Biochemist: The target is a bacterial GAF domain-containing protein, possibly one domain of it, and the binder is a nanobody. Residues are numbered sequentially along each chain.

Target sequence: MSKEIKIDIDTFKVVTHAVAQSDNLEIMAGHLAQLLVGMLGIKGCSVFVRNVETDELEPLATFGLSIQYVNKGPVLSEKSISRTIKGEPIVISDISETDLLQYPREAQEEGIRAIVSLPIKLYGRVIGALRLYHRDQWQMPRPDIDSLMLLAEIVGLAMTYTRLLNAMRGVKAAVDDIHSVWLGTQGV

Starting nanobody: QVQLQESGGGLVQAGGSLRLSCATSTHSFSIKSMAWFRQAPGKEREFVAVLGLDTDTTDYANSVKNRFTISRDNAKNTVYLQMNSLKPEDTAVYYCAALAMSILINSAGSYDNWGQGTQVTVSS

This is the structural model for those sequences.
Amino acid sequence: MSKEIKIDIDTFKVVTHAVAQSDNLEIMAGHLAQLLVGMLGIKGCSVFVRNVETDELEPLATFGLSIQYVNKGPVLSEKSISRTIKGEPIVISDISETDLLQYPREAQEEGIRAIVSLPIKLYGRVIGALRLYHRDQWQMPRPDIDSLMLLAEIVGLAMTYTRLLNAMRGVKAAVDDIHSVWLGTQGV
Amino acid sequence: QVQLQESGGGLVQAGGSLRLSCATSTHSFSIKSMAWFRQAPGKEREFVAVLGLDTDTTDYANSVKNRFTISRDNAKNTVYLQMNSLKPEDTAVYYCAALAMSILINSAGSYDNWGQGTQVTVSS
């Protein structure tokens, strides 16, 4: 029997903590992935961002997965669980009972038994994906599904906030440099 | 609560085919995912196939892929399971299940709306 994974208020506090620790998107996503793995007691976590030009998911951060699994080969979007980009969560409670994996042998060798792929949405638009990996079969009662969907939405808000903060700080730094040069050259 | 009704079960020879149907109540507009599970005597209910109604994305258990096809008829609010190349191991009560959430999930514990089941018996 698989162990129950608890998704509660402390899981959502992980998102707030990760945002507070860094204003760099990649570093924030790495902290988030690490904290989620530790808090949930799962095998691994990956955060993806949607490339608006290619409409593909690009990895932003990964924690708890071996380099061998991360580098397993090209991901063919039509065959994989990339259908998360269409906004539909995919929960594979046991990878032995699915036809959706492009690399099922590699997942088995990595010790992965369950994979959850969640669209990260902001205002109804998919901006990325959150993937969770577990060593055991993952039982998924309805409240846990609802909680995971909420978690993914809050991650989307955190990603958007961090990107906006970086952009605003870049603009502020450029404005300050112009202002400083102007004041310095006038000298009076 | 949505009411689900399976039909199309029966006795069939090994190698034969059956088509199961799962009809929904007149309030089926809330249903976003439909799945088939089966249960043989003395065994746990096992995943067979799932269909996301918004995306038409499907998934199948390894034991049935390339033999079974899940599909739907939009006009009739009905989901089908076409079962080809049937084996004695496919003998079970087949249940349809539904969720009001657009999700692909292959765990029976995730579903809260179930039909009554239809018996499929495959003779050798």
């Amino acid at each position: 029997m698989s162990k129950e994974i608890k998704i509660d208020i402390d899981t959502f506090k992980v998102v707030t903590h990760a945002v507070a620790q860094s204003d760099n998107l990649e570093i924030m996503a790495g902290h988030l992935a690490q904290l989620l793995v530790g808090m949930l007691g799962i095998k691994g976590c990956s955060v993806f961002v949607r490339n608006v030009e290619t409409d593909e998911l690009e990895p932003l951060a990964t924690f708890g997965l071996s380099i061998q699994y991360v580098n397993k080969g090209p991901v063919l979007s039509e065959k994989s669980i990339s259908r998360t980009i269409k906004g539909e969560p995919i929960v594979i409670s046991d990878i032995s009972e699915t036809d959706l994996l492009q690399y099922p042998r590699e997942a088995q060798e990595e010790g992965i038994r369950a994979i959850v792929s969640l669209p990260i949405k902001l205002y109804g638009r998919v901006i990325g994906a959150l993937r969770l990996y577990h060593r055991d079969q993952w039982q998924m009662p309805r409240p846990d599904i609802d909680s995971l969907m909420l978690l993914a939405e809050i991650v989307g808000l955190a990603m958007t906030y961090t990107r906006l903060l970086n952009a605003m700080r870049g603009v502020k730094a450029a404005v300050d440099d112009i202002h400083s040069v102007w004041l310095g050259t006038q000298g009076v | 609560q949505v009411q689900l009704q399976e039909s199309g079960g029966g006795l069939v020879q090994a190698g034969g085919s059956l088509r199961l149907s799962c009809a929904t109540s007149t309030h089926s507009f809330s249903i976003k995912s439909m799945a088939w599970f089966r249960q043989a005597p003395g065994k746990e209910r096992e995943f067979v196939a799932v269909l996301g109604l918004d995306t038409d994305t499907t998934d199948y258990a390894n034991s049935v892929k390339n033999r079974f096809t899940i599909s739907r008829d939009n006009a009739k609010n009905t989901v089908y399971l076409q079962m080809n190349s049937l084996k004695p191991e496919d003998t079970a009560v087949y249940y349809c299940a539904a969720l009001a959430m657009s999700i692909l999930i292959n765990s029976a514990g995730s579903y809260d709306n179930w039909g009554q089941g239809t018996q499929v018996t495959v003779s050798s």

Structures and binding effects alike come from a structure prediction model's scoring of the interface; nothing here was measured.

Take I105T first, in CDR3. Does it make this nanobody a weaker binder of the target?

Structural biologist: No, a stronger one is predicted, so T105 joins the baseline. I105 packs on the target's V91, M140 and I145. T105 keeps only V91, but its side chain hydrogen-bonds to that residue's backbone. Nearby, the binder's L99 now packs on the target's R142, and S107 and S110 bond to the M140 backbone, while S102 loses its bond to E88. A smaller side chain probably suits this spot better.

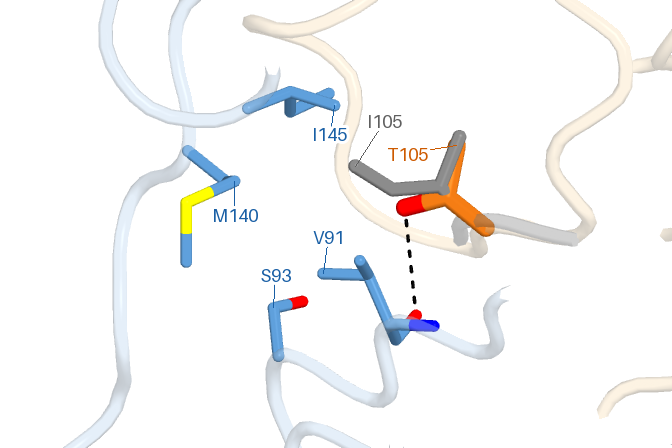
I105T, with the old side chain in gray, the new one in orange and the target's V91, S93, M140 and I145 in blue. Dashes in these pictures mark polar contacts in a single prediction; only those that persist from model to model count as bonds in the text.

Biochemist: Now T105F, at the same position. Is this variant worse at binding than the baseline?

Structural biologist: Yes, far worse by prediction, and T105 stays. The model finds no placement of this variant that it trusts, so there are no new contacts to read. What goes is T105's packing on the target's V91 and its bond to the V91 backbone. Phenylalanine is much larger than threonine, which may be the trouble.

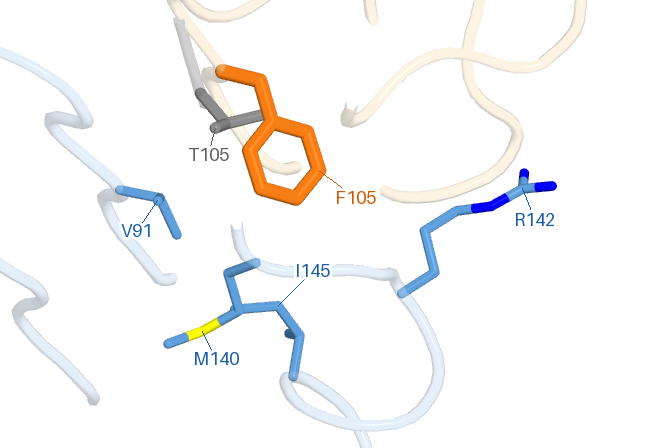
T105F beside the target's V91, M140, R142 and I145.

Biochemist: Next, a pair: T57S in CDR2 and M101Y in CDR3. Is it expected to be affinity-enhancing or affinity-reducing?

Structural biologist: Expected to be neither, so the baseline stands. S57 keeps everything T57 has: hydrogen bonds to the target's R83 and E88, and packing on R83. M101 packs on the target's R142 and I145; Y101 keeps R142, gives up I145, and packs on and hydrogen-bonds to D146. The tyrosine probably trades greasy contact for polar contact at little net cost.

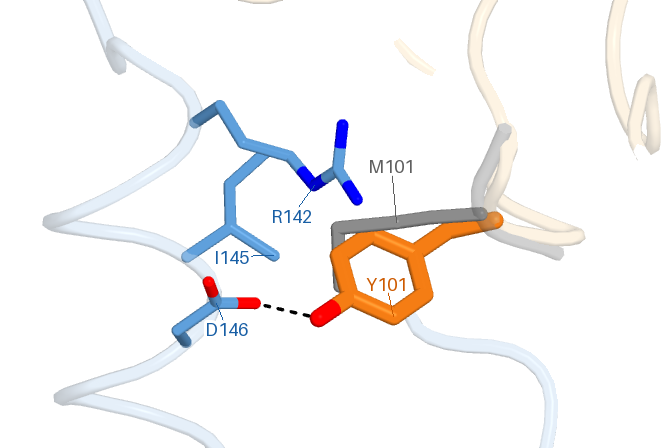
M101Y beside the target's R142, I145 and D146.

Biochemist: T58N in CDR2 comes together with N106H in CDR3. Does the pair make the nanobody a weaker binder?

Structural biologist: Yes, weaker by prediction, and it is dropped. Position 58 has little contact with the target either way. N106 matters more on paper: its side chain bonds to S93 and to the backbones of S93 and E97, and its own backbone pairs with V91. H106 keeps the V91 and E97 bonds and packs on I92 and T98, but loses both bonds to S93. Those losses may explain the drop, though the two substitutions were not separated.

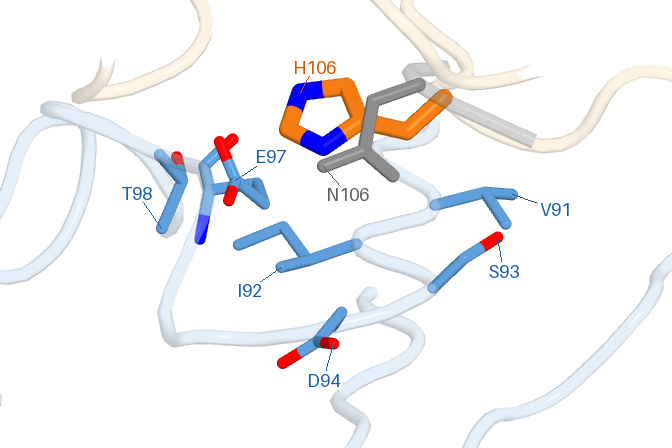
N106H beside the target's V91, I92, S93, D94, E97 and T98.

Biochemist: M101W and I103Y, both in CDR3. Is this variant worse at binding than the baseline?

Structural biologist: Yes, predicted to be far worse; the baseline keeps M101 and I103. W101 still packs on the target's R142 but not on I145. Y103 stays on P89 and I145 but leaves V91. Elsewhere, L99 loses R142, and S110 loses its backbone pairing with M140. Two bulky aromatics side by side probably crowd this greasy patch, but the blame can't be divided between them.

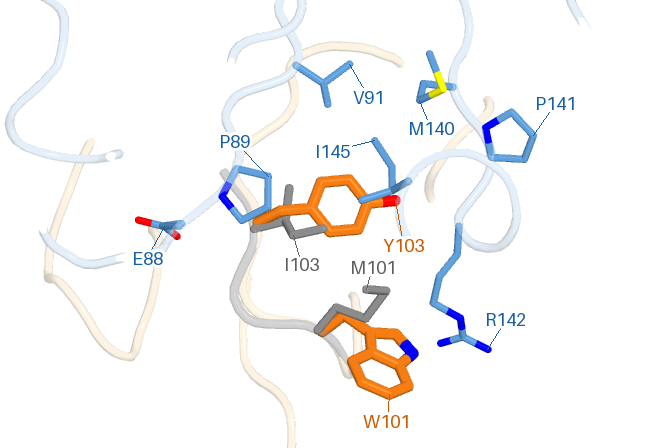
M101W and I103Y beside the target's E88, P89, V91, M140, P141, R142 and I145.

Biochemist: Back to position 105, with T105W. Affinity-enhancing or affinity-reducing?

Structural biologist: Expected to be strongly reducing, so T105 remains. Again the model offers no placement it trusts, and T105's contacts with the target's V91 have no replacement we can read. Tryptophan is larger still than phenylalanine, so size is again the likeliest reason.

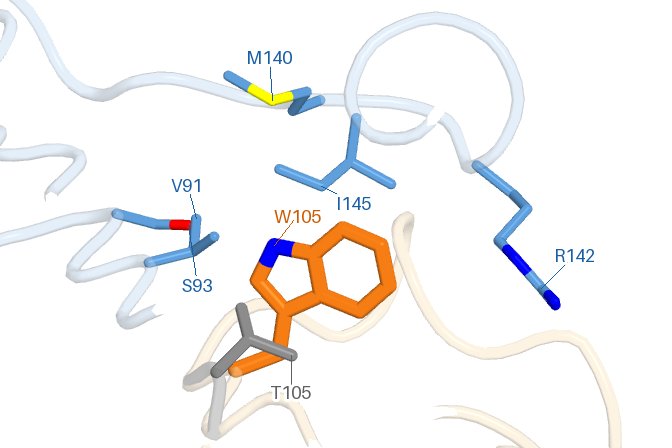
T105W beside the target's V91, S93, M140, R142 and I145.

Biochemist: S102N with S107Q, both in CDR3. Does the pair weaken predicted binding?

Structural biologist: Yes, it does, and neither is kept. Residue 102 lies at the edge of the target's E88 and P89, and asparagine adds only a faint touch on G87. Q107 keeps S107's bond to the M140 backbone and adds packing on Q139 and M140. Yet M101 loses I145, S110 loses its backbone pairing with M140, and T57 loses its bond to E88. The longer side chains may disturb their neighbors, though which one matters is unresolved.

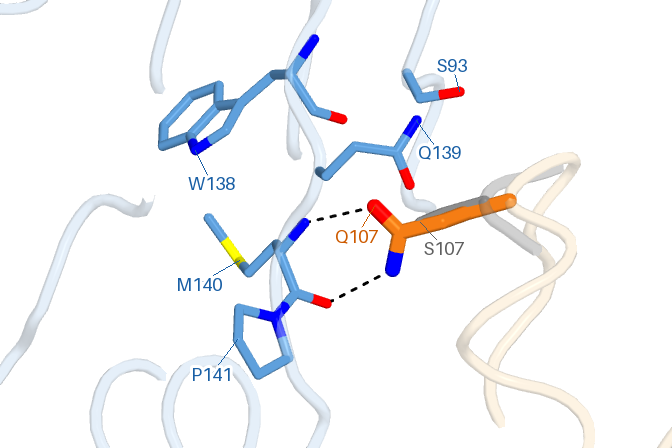
S107Q beside the target's S93, W138, Q139, M140 and P141.

Biochemist: D59N, alone, in CDR2. Is it worse at binding than the baseline?

Structural biologist: Yes, worse by prediction, and D59 stays. Asparagine nonetheless reproduces the listed contacts of D59: bonds to the target's T98 and to the D99 backbone, and packing on T98 and L100. The losses are elsewhere: T57 to E88, M101 to I145, and T105 to the V91 backbone. Nothing at position 59 itself explains the result.

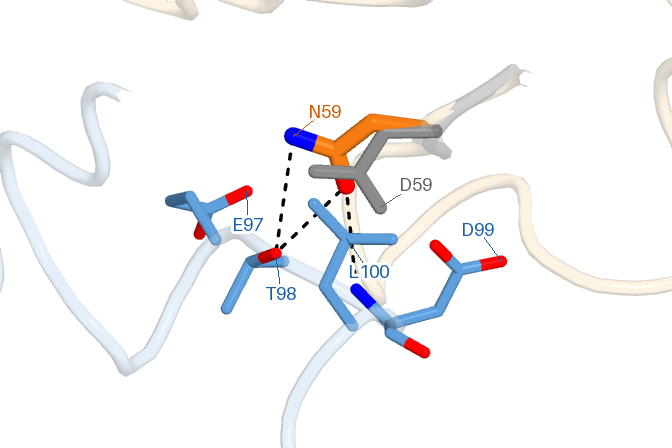
D59N beside the target's E97, T98, D99 and L100.

Biochemist: T57N, also alone. Is it expected to be affinity-enhancing or affinity-reducing?

Structural biologist: Expected to be neither, and the baseline is unchanged. N57 still packs on the target's R83 and hydrogen-bonds to E88, but loses the bond to R83. S102 gains a bond to E88, while L104 stops packing on I90. Asparagine, like serine and threonine, is small and polar, which may be enough here.

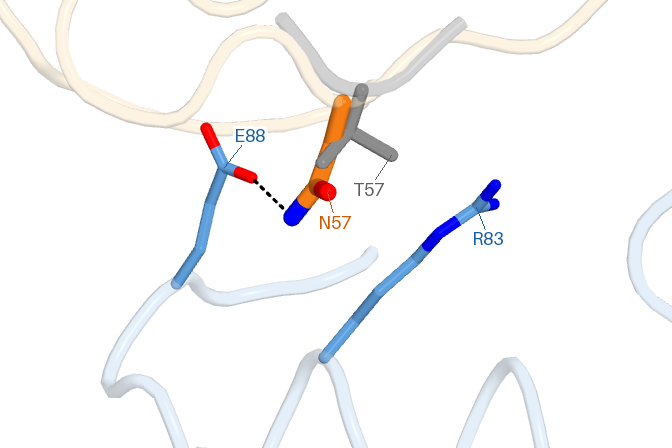
T57N beside the target's R83 and E88.

Biochemist: D59G in CDR2 with S107E in CDR3. Does the pair make a weaker binder?

Structural biologist: Yes, a far weaker one is predicted, so the baseline holds. G59 has no side chain to bond to the target's T98 or the D99 backbone, though the backbone of the binder's Y60 now bonds to both residues. E107 bonds to S93 and packs on S93 and M140, but gives up S107's bond to the M140 backbone. That lost bond may hurt, but this pair alone can't say which substitution is responsible.

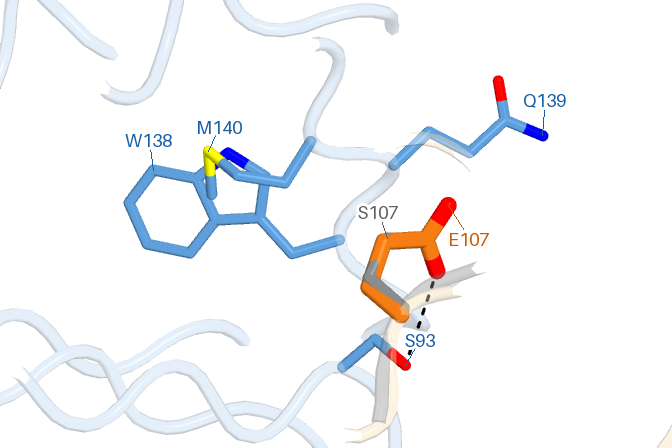
S107E beside the target's S93, W138, Q139 and M140.

Biochemist: G52S in CDR2 and A100I in CDR3. Is this variant worse than the baseline?

Structural biologist: No, they're predicted to be comparable, and the baseline stays. S52 gains a hydrogen bond to the target's E88, and I100 packs on R142; both positions hardly met the target before. S102 also picks up E88, while T57 lets go of it. The new polar contacts probably just share out a residue that was already engaged.

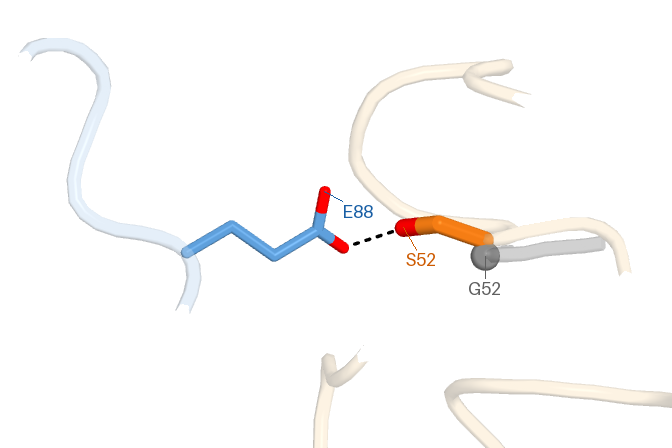
G52S beside the target's E88.

Biochemist: D59G returns, now with L99I in CDR3. Enhancing or reducing?

Structural biologist: Expected to be neither; the baseline is kept. Glycine again drops D59's contacts, but Y60's backbone bonds to the target's T98 and D99, and N62's backbone pairs with E97. I99 packs on R142 as L99 does, being similarly greasy. The backbone bonds may compensate for the missing aspartate. This also shifts suspicion in the earlier D59G pair towards S107E, without proving it.

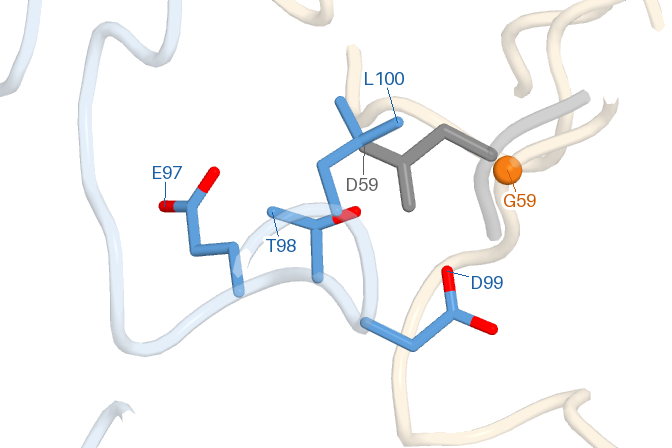
D59G beside the target's E97, T98, D99 and L100.

Biochemist: N106R, alone, in CDR3. Does it make the nanobody a weaker binder?

Structural biologist: Yes, far weaker by prediction, so N106 stays. The model gives no trustworthy placement, and so no contacts to set against N106's bonds to the target's S93, V91 and E97. Arginine is much longer than asparagine and may simply not fit.

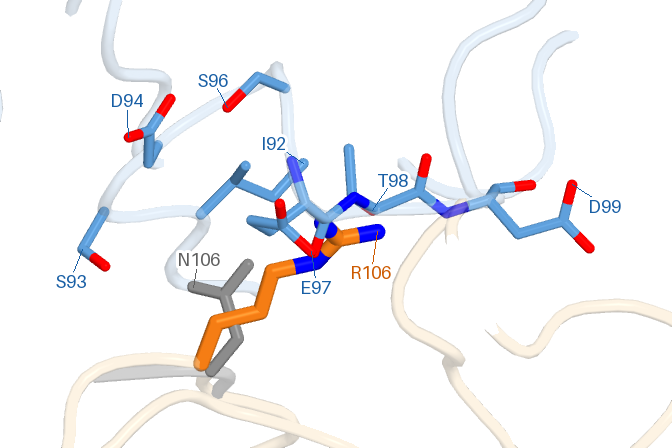
N106R laid onto the earlier design's pose, beside the target's I92, S93, D94, S96, E97, T98 and D99.

Biochemist: I103V with S107D, both in CDR3. Is the variant worse at binding than the baseline?

Structural biologist: No, it's predicted to be better, and both substitutions enter the baseline. V103 keeps I103's packing on the target's P89 and I145 but gives up V91. D107 keeps the bond to the M140 backbone and adds packing on S93 and Q139. T105 loses its bond to the V91 backbone, and S110 its backbone pairing with M140. D107's added contact is a plausible reason, but the pair was never split.

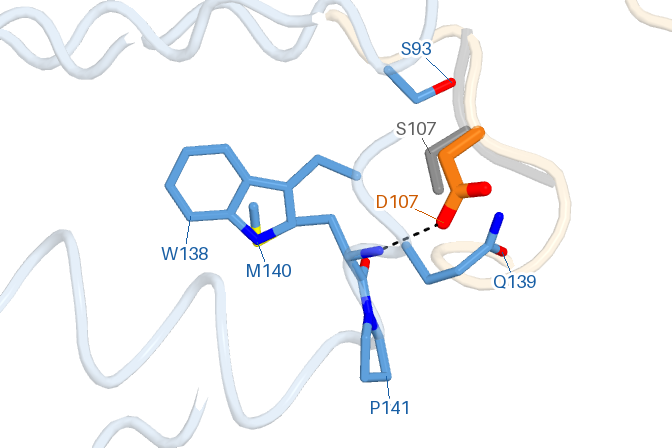
S107D beside the target's S93, W138, Q139, M140 and P141.

Biochemist: On that new baseline, T57F in CDR2 with N106D in CDR3. Affinity-enhancing or affinity-reducing?

Structural biologist: Expected to be strongly reducing, so both are rejected. F57 packs on the target's R83, K86 and E88 but can't make T57's side-chain hydrogen bonds to R83 and E88. D106 still bonds to S93, yet loses the backbone pairing with V91 and the bond to the E97 backbone. Lost polar contacts probably contribute at both positions; their shares are unknown.

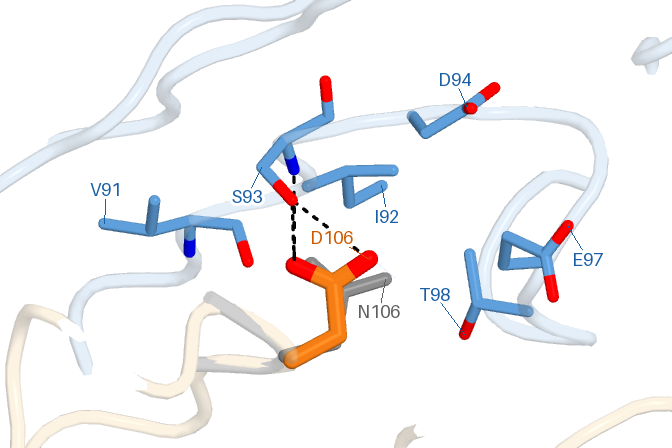
N106D beside the target's V91, I92, S93, D94, E97 and T98.

Biochemist: And L99Q with S102P, in CDR3. Does this pair make a weaker binder?

Structural biologist: Yes, a far weaker one is predicted, and the baseline is unchanged. Q99 still packs on the target's R142, and residue 102 hardly meets E88 and P89 before or after. N106 loses its packing on I92 but gains a bond to the D94 backbone. These contacts don't account for so large a drop.

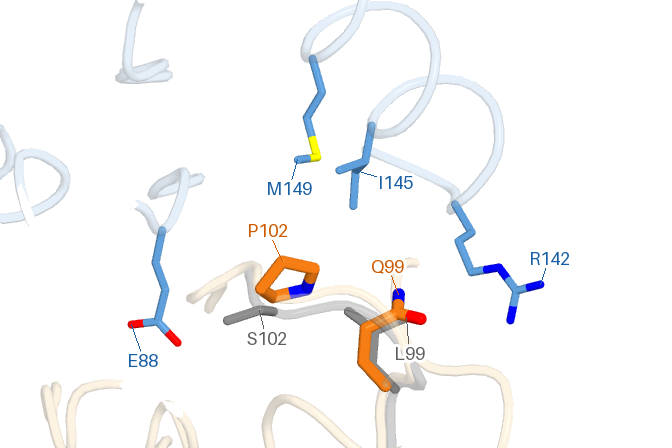
L99Q and S102P beside the target's E88, R142, I145 and M149.

Biochemist: So which design comes out on top?

Structural biologist: The one carrying I103V, I105T and S107D, which is predicted to bind far better than the start.

Best design: QVQLQESGGGLVQAGGSLRLSCATSTHSFSIKSMAWFRQAPGKEREFVAVLGLDTDTTDYANSVKNRFTISRDNAKNTVYLQMNSLKPEDTAVYYCAALAMSVLTNDAGSYDNWGQGTQVTVSS

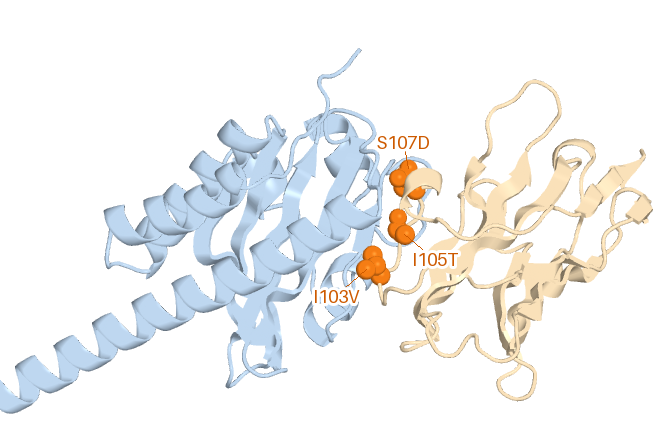
The whole complex, with the target in pale blue, the binder in pale orange and the side chains that differ from the start as orange spheres.

Biochemist: What, then, does this target want from a binder?

Structural biologist: The predictions favor a CDR3 that lies along the target's P89 to S93 stretch and reaches M140, R142 and I145. At 105, they favor small threonine over isoleucine, and strongly disfavor phenylalanine and tryptophan. At 103, a modest greasy side chain looks best: valine came with a gain, tyrosine with a large loss, each in a pair. At 101, methionine works and tyrosine seems tolerated; tryptophan is suspect.

N106 is the one to protect: arginine alone is strongly disfavored, and histidine and aspartate both appeared in losing pairs. At 107, aspartate came with a gain, while the longer glutamine and glutamate came with losses, so a short side chain that reaches the M140 backbone seems the better choice.

In CDR2, position 57 wants something small and polar to meet the target's R83 and E88: threonine, serine and asparagine look equivalent, and phenylalanine is doubtful. Aspartate at 59 is the safe choice over asparagine, although glycine was tolerated alongside L99I. At 99, leucine or isoleucine looks safer than glutamine. Above all, avoid adding bulk where CDR3 already sits close to the target.